# A nanobody on the helical surface of LcrH/SycD

The surface covered by this nanobody was made almost entirely of helices, with aromatic and aliphatic side chains lying among arginines and acidic residues. It belonged to the type III secretion low calcium response chaperone LcrH/SycD from Variovorax, possibly just one domain of that protein. Every structure here, and every gain, loss or lack of effect, was estimated by computation rather than measured.

Target sequence: MTSLHSGAERAPNVPAAPDAPGNLDTLLRDLQERVRTVTQRLSEPQLNSIYSAAYNLLQQGAPDRAARMFDMLIGLRPDRARYWHAAGICRRRQEEFAIAVEAFGRAFELDPAFLDCGLMQAESMLLMQRRAEAAQVLDRVEAMAREQGNGPAMARAEGLRELIKGPKA

Starting nanobody (VHH): QVKLQESGGGLVQPGGSLRLSCASSVPLNPDWTLGWYRQAPGKQRELVAGITGYGFTYYADSVKGRFTISRDDAKNTVFLQMNSLTTEDTAVYYCNAENSIYGGYPQYWGQGTQVTVSS

Folding the sequences together gives this model.
């Protein structure tokens, strides 16, 4: 919801729409409408097609190209856990673990039941020696794995936690 | 689409060793988490060991210190070295794989290889 009180209704005055540039409020409204129109031009089936093409690139060993496509999807729909997860996979594949941690973390916040995100995030944190953060993520993974009755995820989380308990250098 | 083929099972005496192998029909890479499960007669299938894409390993309590999982991605193979075997280790052993590209689904399973520990 745009604030309608300080600048929402045509103040300050700037150039108008392209055919009559002399009113800033009209120009800003036109620009806002064009942005919304571009965003709305991509339907869910079109987004799914881009998603599938990006996955094909990832499977073909082009994680850098796939990452650019998933980043575009995130820009269009930042609330889709699947997009953040896929971006994390691409970054992990390129061994960019700090970026992968952030992407998996965003996906796991959006969908706490998506345990692969939590497990991938924790593993990436361990590869970076971020043990305390990994332990916190594993706490959340274990709680959800217990709720789901997901034995394999639980065992993996417990195994990663044992690595955290090792001697610190 | 993904096929997993176990080998290396057989009959062994208590205290003996076996090495299981599992060949993958597709290239392995760090997106794959690989594992071994086993099912003894009349029991549910249980996790034995797992190995993540970057080499972190985890084990069931009953096999810790005796079994070692490893992977050789260049050969598309995961291994289970089983030492100090007891009759409690008798089971069909199944290779397992899941790929993080698909969020860990589906899980892929081999056909199993029988391990029998008997005098």
């Amino acid at each position: 919801m745009t604030s309608l009180h300080s600048g929402a209704e045509r103040a300050p005055n700037v150039p108008a729409a392209p055919d009559a540039p002399g009113n800033l409020d009209t120009l800003l409204r036109d620009l806002q409408e064009r942005v919304r129109t571009v965003t709305q031009r991509l339907s869910e089936p079109q987004l799914n097609s881009i998603y599938s093409a990006a996955y094909n690139l990832l499977q073909q060993g082009a994680p850098d190209r796939a990452a650019r496509m998933f980043d575009m999807l995130i820009g269009l729909r930042p609330d889709r856990a699947r997009y953040w997860h896929a971006a994390g996979i691409c970054r992990r594949r390129q061994e960019e673990f700090a970026i992968a941690v952030e992407a998996f973390g965003r996906a796991f916040e959006l969908d706490p039941a998506f345990l692969d995100c939590g497990l991938m995030q924790a593993e990436s944190m361990l590869l970076m020696q971020r043990r305390a953060e990994a332990a916190q993520v594993l706490d959340r993974v274990e709680a959800m794995a217990r709720e789901q009755g997901n034995g394999p995820a639980m065992a993996r989380a417990e195994g990663l936690r044992e690595l955290i308990k090792g001697p610190k250098a | 689409q993904v096929k997993l083929q176990e080998s290396g099972g057989g009959l062994v005496q208590p205290g003996g060793s076996l090495r299981l192998s599992c060949a993958s029909s597709v290239p392995l890479n760090p997106d794959w988490t690989l594992g071994w499960y086993r099912q003894a007669p009349g029991k549910q299938r249980e996790l034995v060991a797992g190995i993540t894409g970057y080499g972190f390993t985890y084990y069931a309590d009953s096999v810790k210190g005796r079994f070692t999982i490893s992977r050789d991605d260049a050969k598309n193979t995961v291994f289970l070295q089983m030492n100090s075997l007891t009759t409690e280790d008798t089971a069909v052993y199944y290779c397992n794989a899941e790929n993080s590209i698909y969020g860990g689904y589906p899980q892929y399973w081999g056909q199993g290889t029988q391990v029998t520990v008997s005098s």

Residues are numbered sequentially along each chain, without an antibody numbering scheme. At the start, the binder's CDR1 met the target's Arg92, Arg93 and Arg156. CDR2 lay over the target's Glu123 and several leucines, while CDR3 reached its Tyr55, His85 and Met120. Each step changed the running best, initially the starting design, and was compared with it.

## The CDR3 and CDR2 loops

Step 1, S100G+I101T, was predicted to be severely damaging. In CDR3, Ser100 had made a backbone hydrogen bond to the target's His85 and packed against its Met120, and glycine kept neither contact. Thr101 still held the target's Tyr55 but lost isoleucine's contact with Leu58, and the binder shifted. Smaller side chains and a more flexible backbone may have loosened the loop, though the two changes could not be judged separately.

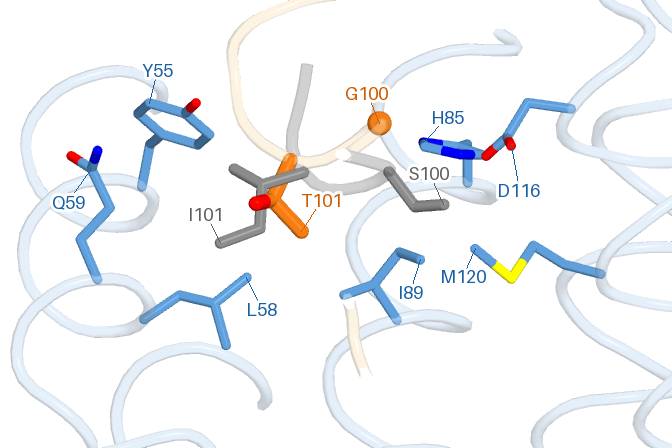
S100G+I101T near the target's Tyr55, Leu58, His85 and Met120, with old side chains in gray, new ones in orange and target residues in blue. Dashes in these pictures mark polar contacts in a single prediction; the text follows the consensus of the predictions, so the two can differ.

In step 2, G103P was predicted to be damaging. Gly103 in CDR3 had only grazed the target's His85, Phe114 and Asp116, and proline made no lasting contact. Elsewhere, the binder's Asp61 and Glu98 came close to like charges on the target. Proline restricts the backbone, so it may have bent the loop unfavorably.

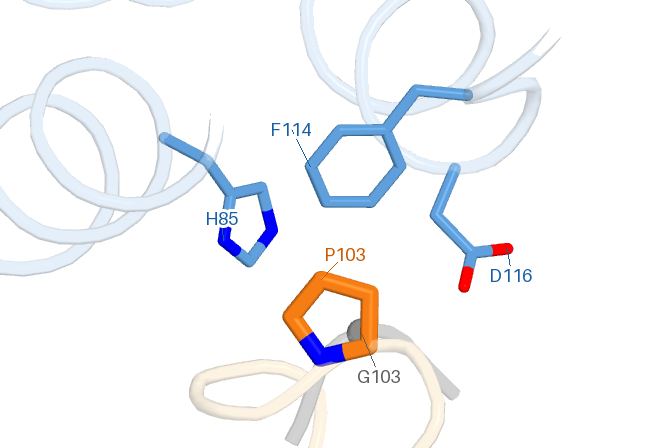
G103P beside the target's His85, Phe114 and Asp116.

Step 3 brought T52D+Y54F into CDR2, with heavy predicted damage. Thr52 had hydrogen-bonded to the target's Glu123, while Tyr54 had bonded to the backbone of its Arg92 and packed among Arg92, Glu95, Phe97 and Leu127. The variant could not be placed reliably, leaving its contacts unknown. Repulsion between Asp52 and the target's Glu123 was a plausible but unproven cause.

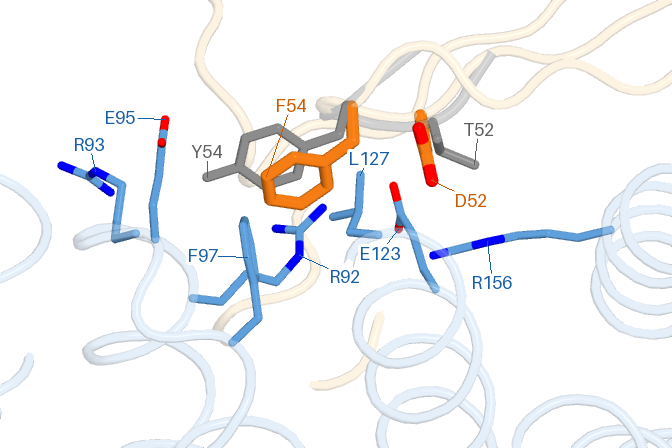
T52D+Y54F laid onto the earlier design's pose, near the target's Arg92, Phe97, Glu123 and Leu127.

The CDR3 pair S100D+Y105G, in step 4, was predicted to be advantageous. Asp100 retained serine's contacts with the target's His85 and Met120 and added a salt bridge to Arg92. Neither tyrosine nor glycine at binder position 105 touched the target consistently, and the framework's Leu47 gained packing on the target's Pro152. Charge pairing was the likeliest explanation, although this step did not isolate it. Both changes were carried into the new running best.

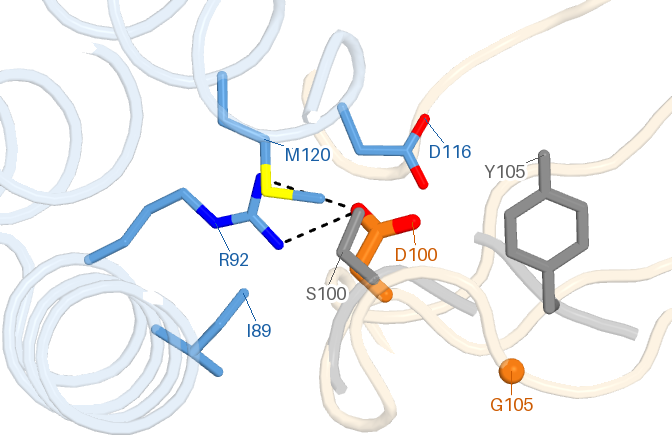
S100D+Y105G with the target's Ile89, Arg92, Asp116 and Met120.

## CDR2, CDR1 and the neighboring helices

T57N, step 5, was predicted to be tolerated, with no clear effect. Both threonine and asparagine at this CDR2 position merely brushed the target's Gly159, so the exchange of small polar residues probably had little to disturb. Like any change that brought no gain, it was not kept.

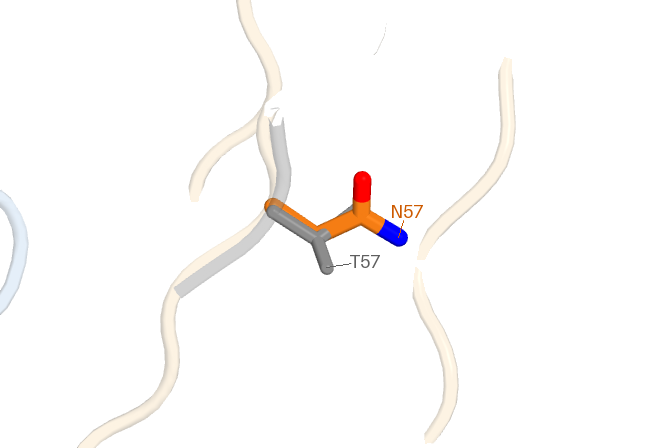
T57N, with no target residue close enough to be drawn.

The prediction for step 6, T33D in CDR1, was a damaging one. In the running best, Thr33 had only slight contact with the target's Arg156, whereas aspartate formed a salt bridge with it. The contacts therefore did not explain the loss. In general, a salt bridge need not repay the cost of stripping water from a charged group.

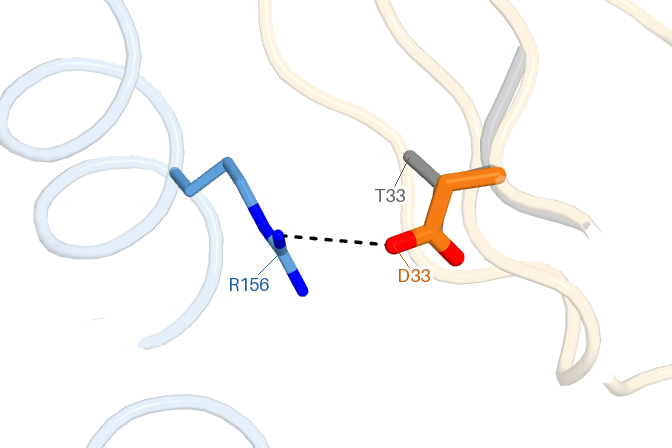
T33D next to the target's Arg156.

Step 7 combined Y54F+Y102L and was predicted to be tolerated, leaving the design about level. Phe54 lost the hydrogen bond to the backbone of the target's Arg92 but still packed on Arg92, Phe97 and Leu127. In CDR3, Leu102 stayed against the target's Tyr55 while giving up a hydrogen bond to Gln59. Both tyrosine hydroxyls thus seemed dispensable, which cast further suspicion on T52D in step 3.

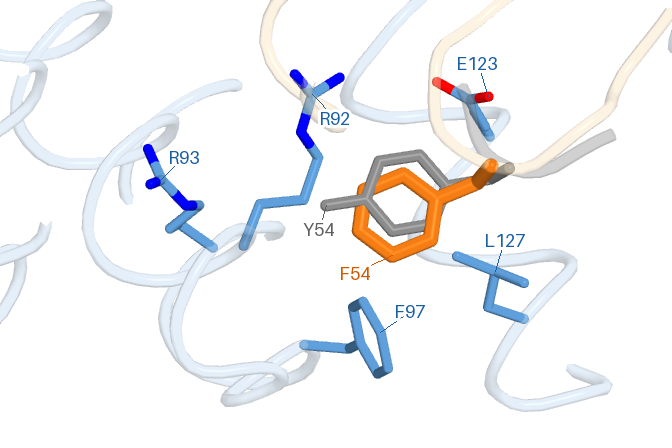
Y54F among the target's Arg92, Phe97 and Leu127.

Severe damage was predicted for Y54E+F56V in step 8. Glu54 abandoned tyrosine's contacts and lay against the target's Glu123, another acid. Val56 still touched the target's Glu123, Leu160 and Leu163 but no longer reached Leu126 or Leu127, as phenylalanine had. This largely hydrophobic patch appeared to need broad nonpolar cover from CDR2, although each change's share of the loss was unknown.

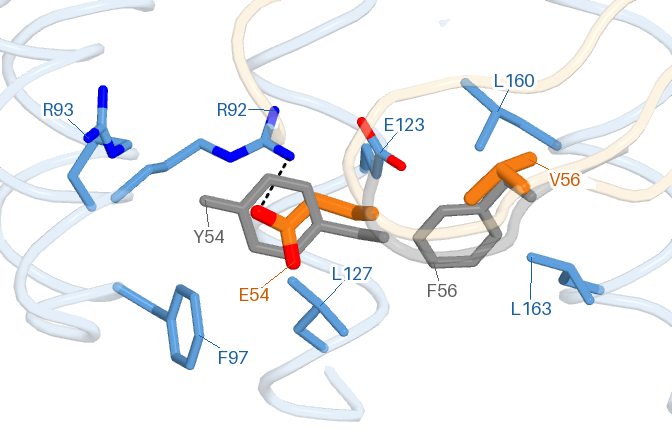
Y54E+F56V facing the target's Arg92, Phe97, Glu123, Leu127, Leu160 and Leu163.

## CDR3 near the target's Phe114 and Arg92

In step 9, G104N was predicted to be tolerated and essentially neutral. Asparagine skimmed the target's Phe114 and Asp116 just as glycine had, suggesting that this part of CDR3 had room for a side chain but little use for this one.

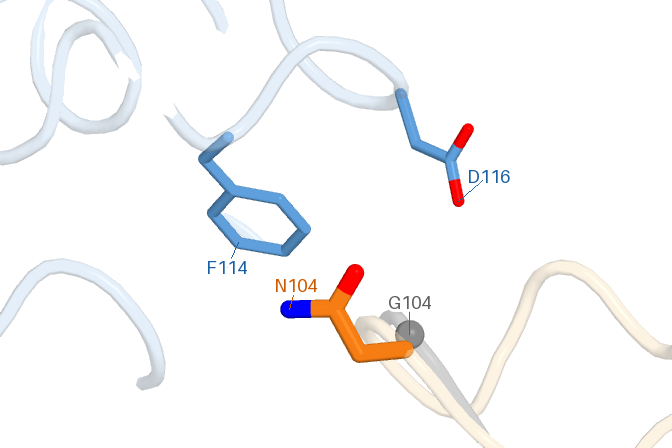
G104N near the target's Phe114 and Asp116.

G103I followed in step 10 and was predicted to be tolerated without benefit. Isoleucine packed on the target's Arg82, His85 and Phe114, where glycine had hardly made contact, so more contact did not by itself make a better design. Since a bulky residue fitted here, proline's earlier penalty more likely came from its backbone constraint than from its size.

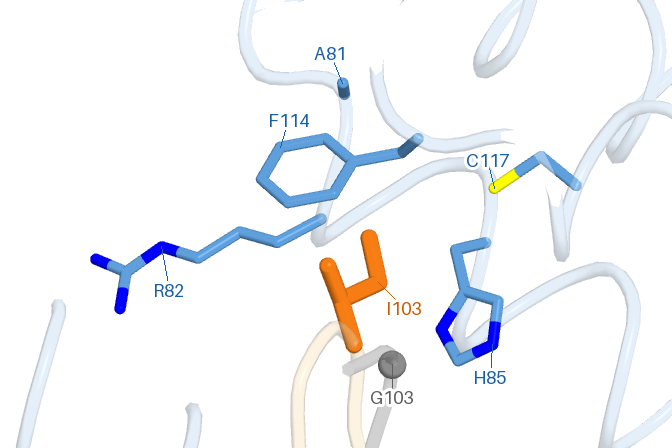
G103I with the target's Arg82, His85 and Phe114.

Step 11, T57N+D100I, was predicted to be highly damaging. Asn57 again did little more than graze the target's Gly159. Ile100 kept the packing on the target's Met120 but lost both the salt bridge to Arg92 and the backbone hydrogen bond to His85. Because T57N alone had been neutral, the damage was most reasonably assigned to D100I.

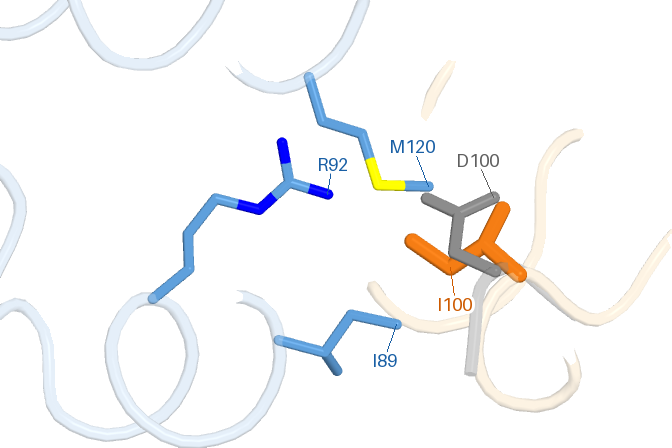
D100I near the target's Ile89, Arg92 and Met120.

For D100N alone, in step 12, the predicted effect was damaging. Asparagine, nearly the same shape as aspartate but uncharged, preserved the contacts with the target's His85 and Met120 and lost only the salt bridge to Arg92. This comparison gave the clearest evidence that the negative charge mattered at binder position 100.

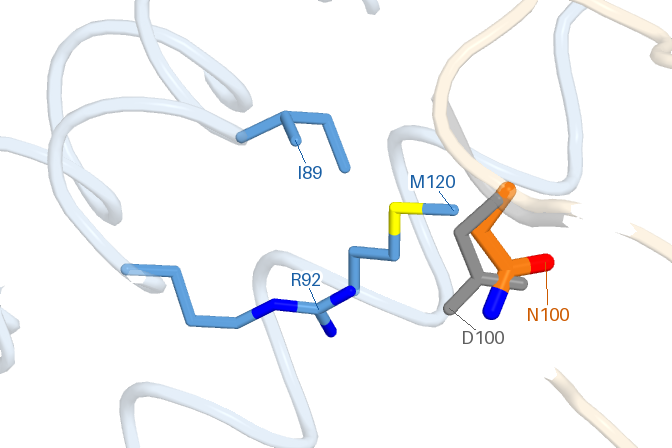
D100N alongside the target's Ile89, Arg92 and Met120.

## CDR1 and CDR3 near the target's Arg93 and Tyr55

Step 13 made N29Q+D31W in CDR1, a pair predicted to be damaging. Asp31 had formed salt bridges with the target's Arg92 and Arg93, whereas tryptophan only packed on Arg93. Gln29 lost asparagine's faint touch on that arginine. The binder's Asp100 gained a salt bridge to Arg93 but let go of the target's His85 and Met120. Removing the CDR1 acid may thus have unsettled CDR3 as well.

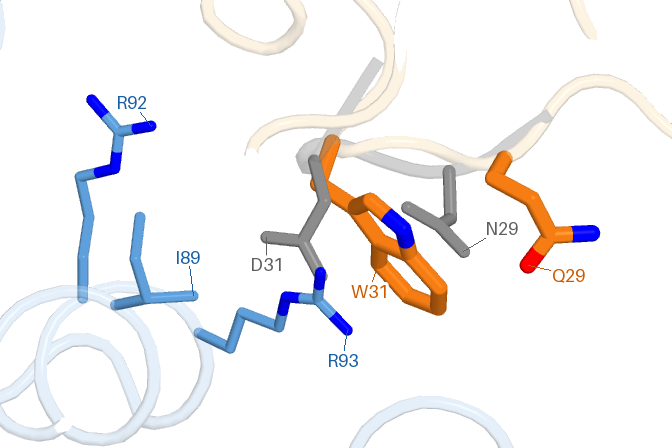
N29Q+D31W near the target's Ile89, Arg92 and Arg93.

I101A, in step 14, was predicted to be tolerated, making little difference. Alanine lost the packing on the target's Leu58 but still lay against Tyr55 and made a backbone hydrogen bond to it. Bulk seemed unnecessary at this CDR3 position, which hinted that S100G had been the more harmful change in step 1.

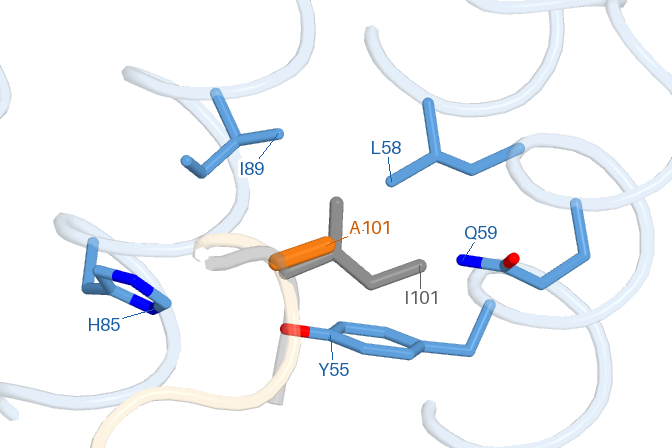
I101A with the target's Tyr55, Leu58 and Gln59.

In step 15, N99D was predicted to be advantageous. Asn99 in CDR3 had lacked a stable contact, while aspartate accepted a hydrogen bond from the target's Tyr55. CDR1 also gained contacts, with Asn29 bonding to the target's Gln59, Pro30 packing on Arg93 and Asp31 on Ile89. The binder's Tyr54 and Tyr102 lost their hydrogen bonds, and its Ile101 left the target's Leu58. A carboxylate is a strong partner for a tyrosine hydroxyl and may have helped seat the loops. The change was kept in the running best.

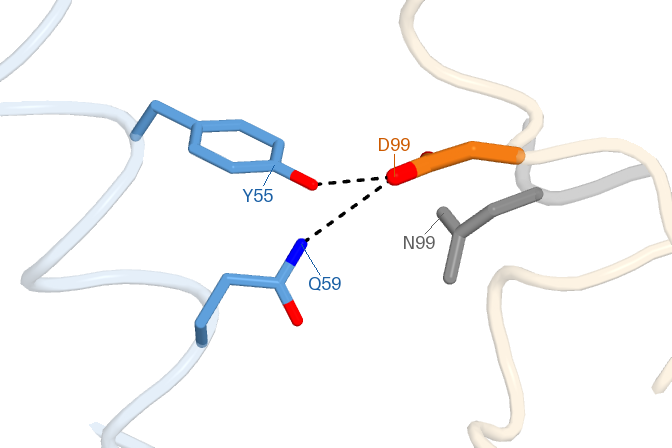
N99D beside the target's Tyr55 and Gln59.

Step 16 introduced P30F+D31F, predicted to be strongly damaging. Phe30 packed on the target's Gln59 in place of proline's contact with Arg93. Phe31 found no stable partner, forfeiting the salt bridges to the target's Arg92 and Arg93 and the packing on Ile89. The binder's Trp32 made new contacts, but its Lys64 lost a salt bridge to the target's Glu162. As in step 13, an aromatic ring seemed a poor substitute for Asp31, though the loss of proline may also have reshaped CDR1.

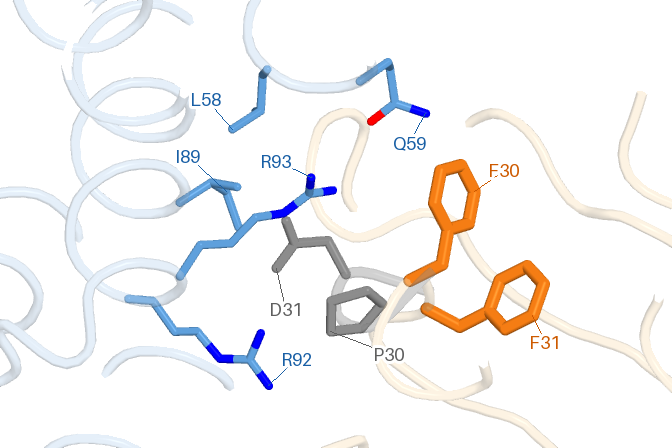
P30F+D31F near the target's Gln59, Ile89, Arg92 and Arg93.

With D31E+D99G, step 17 was predicted to be very damaging. The longer Glu31 kept a salt bridge to the target's Arg92 but only packed on Arg93 and no longer touched Ile89. Gly99 lost the hydrogen bond to the target's Tyr55, and the binder's Asn29 and Pro30 lost the contacts gained in step 15. Either a misplaced charge in CDR1 or the missing acid in CDR3 could have been responsible.

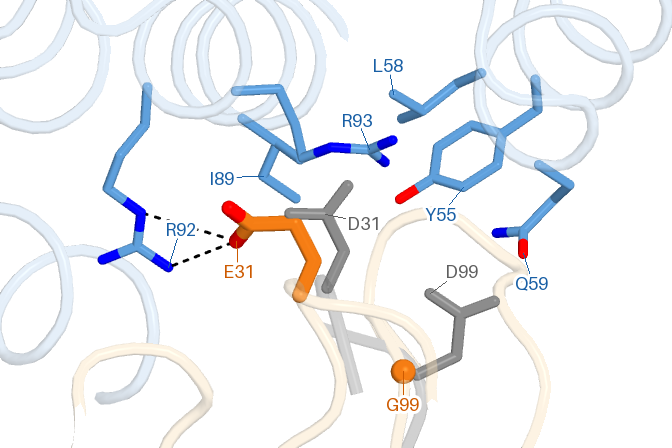
D31E+D99G near the target's Tyr55, Gln59, Ile89, Arg92 and Arg93.

## The interface as a whole

The best design overall came from step 15 and carried N99D+S100D+Y105G. It was predicted to be far better than the start, and its interface was modelled with confidence.

Final nanobody: QVKLQESGGGLVQPGGSLRLSCASSVPLNPDWTLGWYRQAPGKQRELVAGITGYGFTYYADSVKGRFTISRDDAKNTVFLQMNSLTTEDTAVYYCNAEDDIYGGGPQYWGQGTQVTVSS

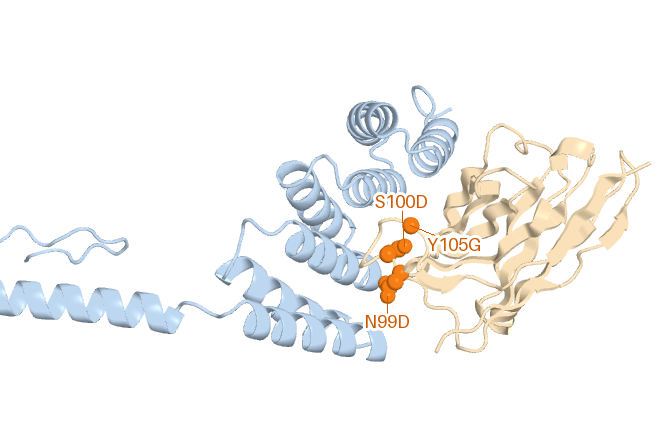
The whole final complex, with the target in pale blue, the binder in pale orange and the side chains that differ from the start as orange spheres.

The predictions favored short acidic side chains at three binder positions: Asp100 against the target's Arg92, Asp99 against its Tyr55, and Asp31 against its Arg92 and Arg93. The evidence was most direct for positions 99 and 100, since Asp31 was only ever changed together with another residue. They also favored keeping aromatic rings at binder positions 54 and 56, over the patch around the target's Leu127. Binder positions 57 and 101 to 104 accepted some substitutions without gain.

The predictions disfavored proline at binder position 103, an uncharged residue at 100 and aspartate at 33, despite its salt bridge. Paired changes further argued against aromatics at 31, shrinking Phe56, and placing acids at 52 or 54 beside the target's Glu123. Overall, the modelled target preferred acids at particular spots near Arg92, Arg93 and Tyr55, with aromatic cover over its leucines.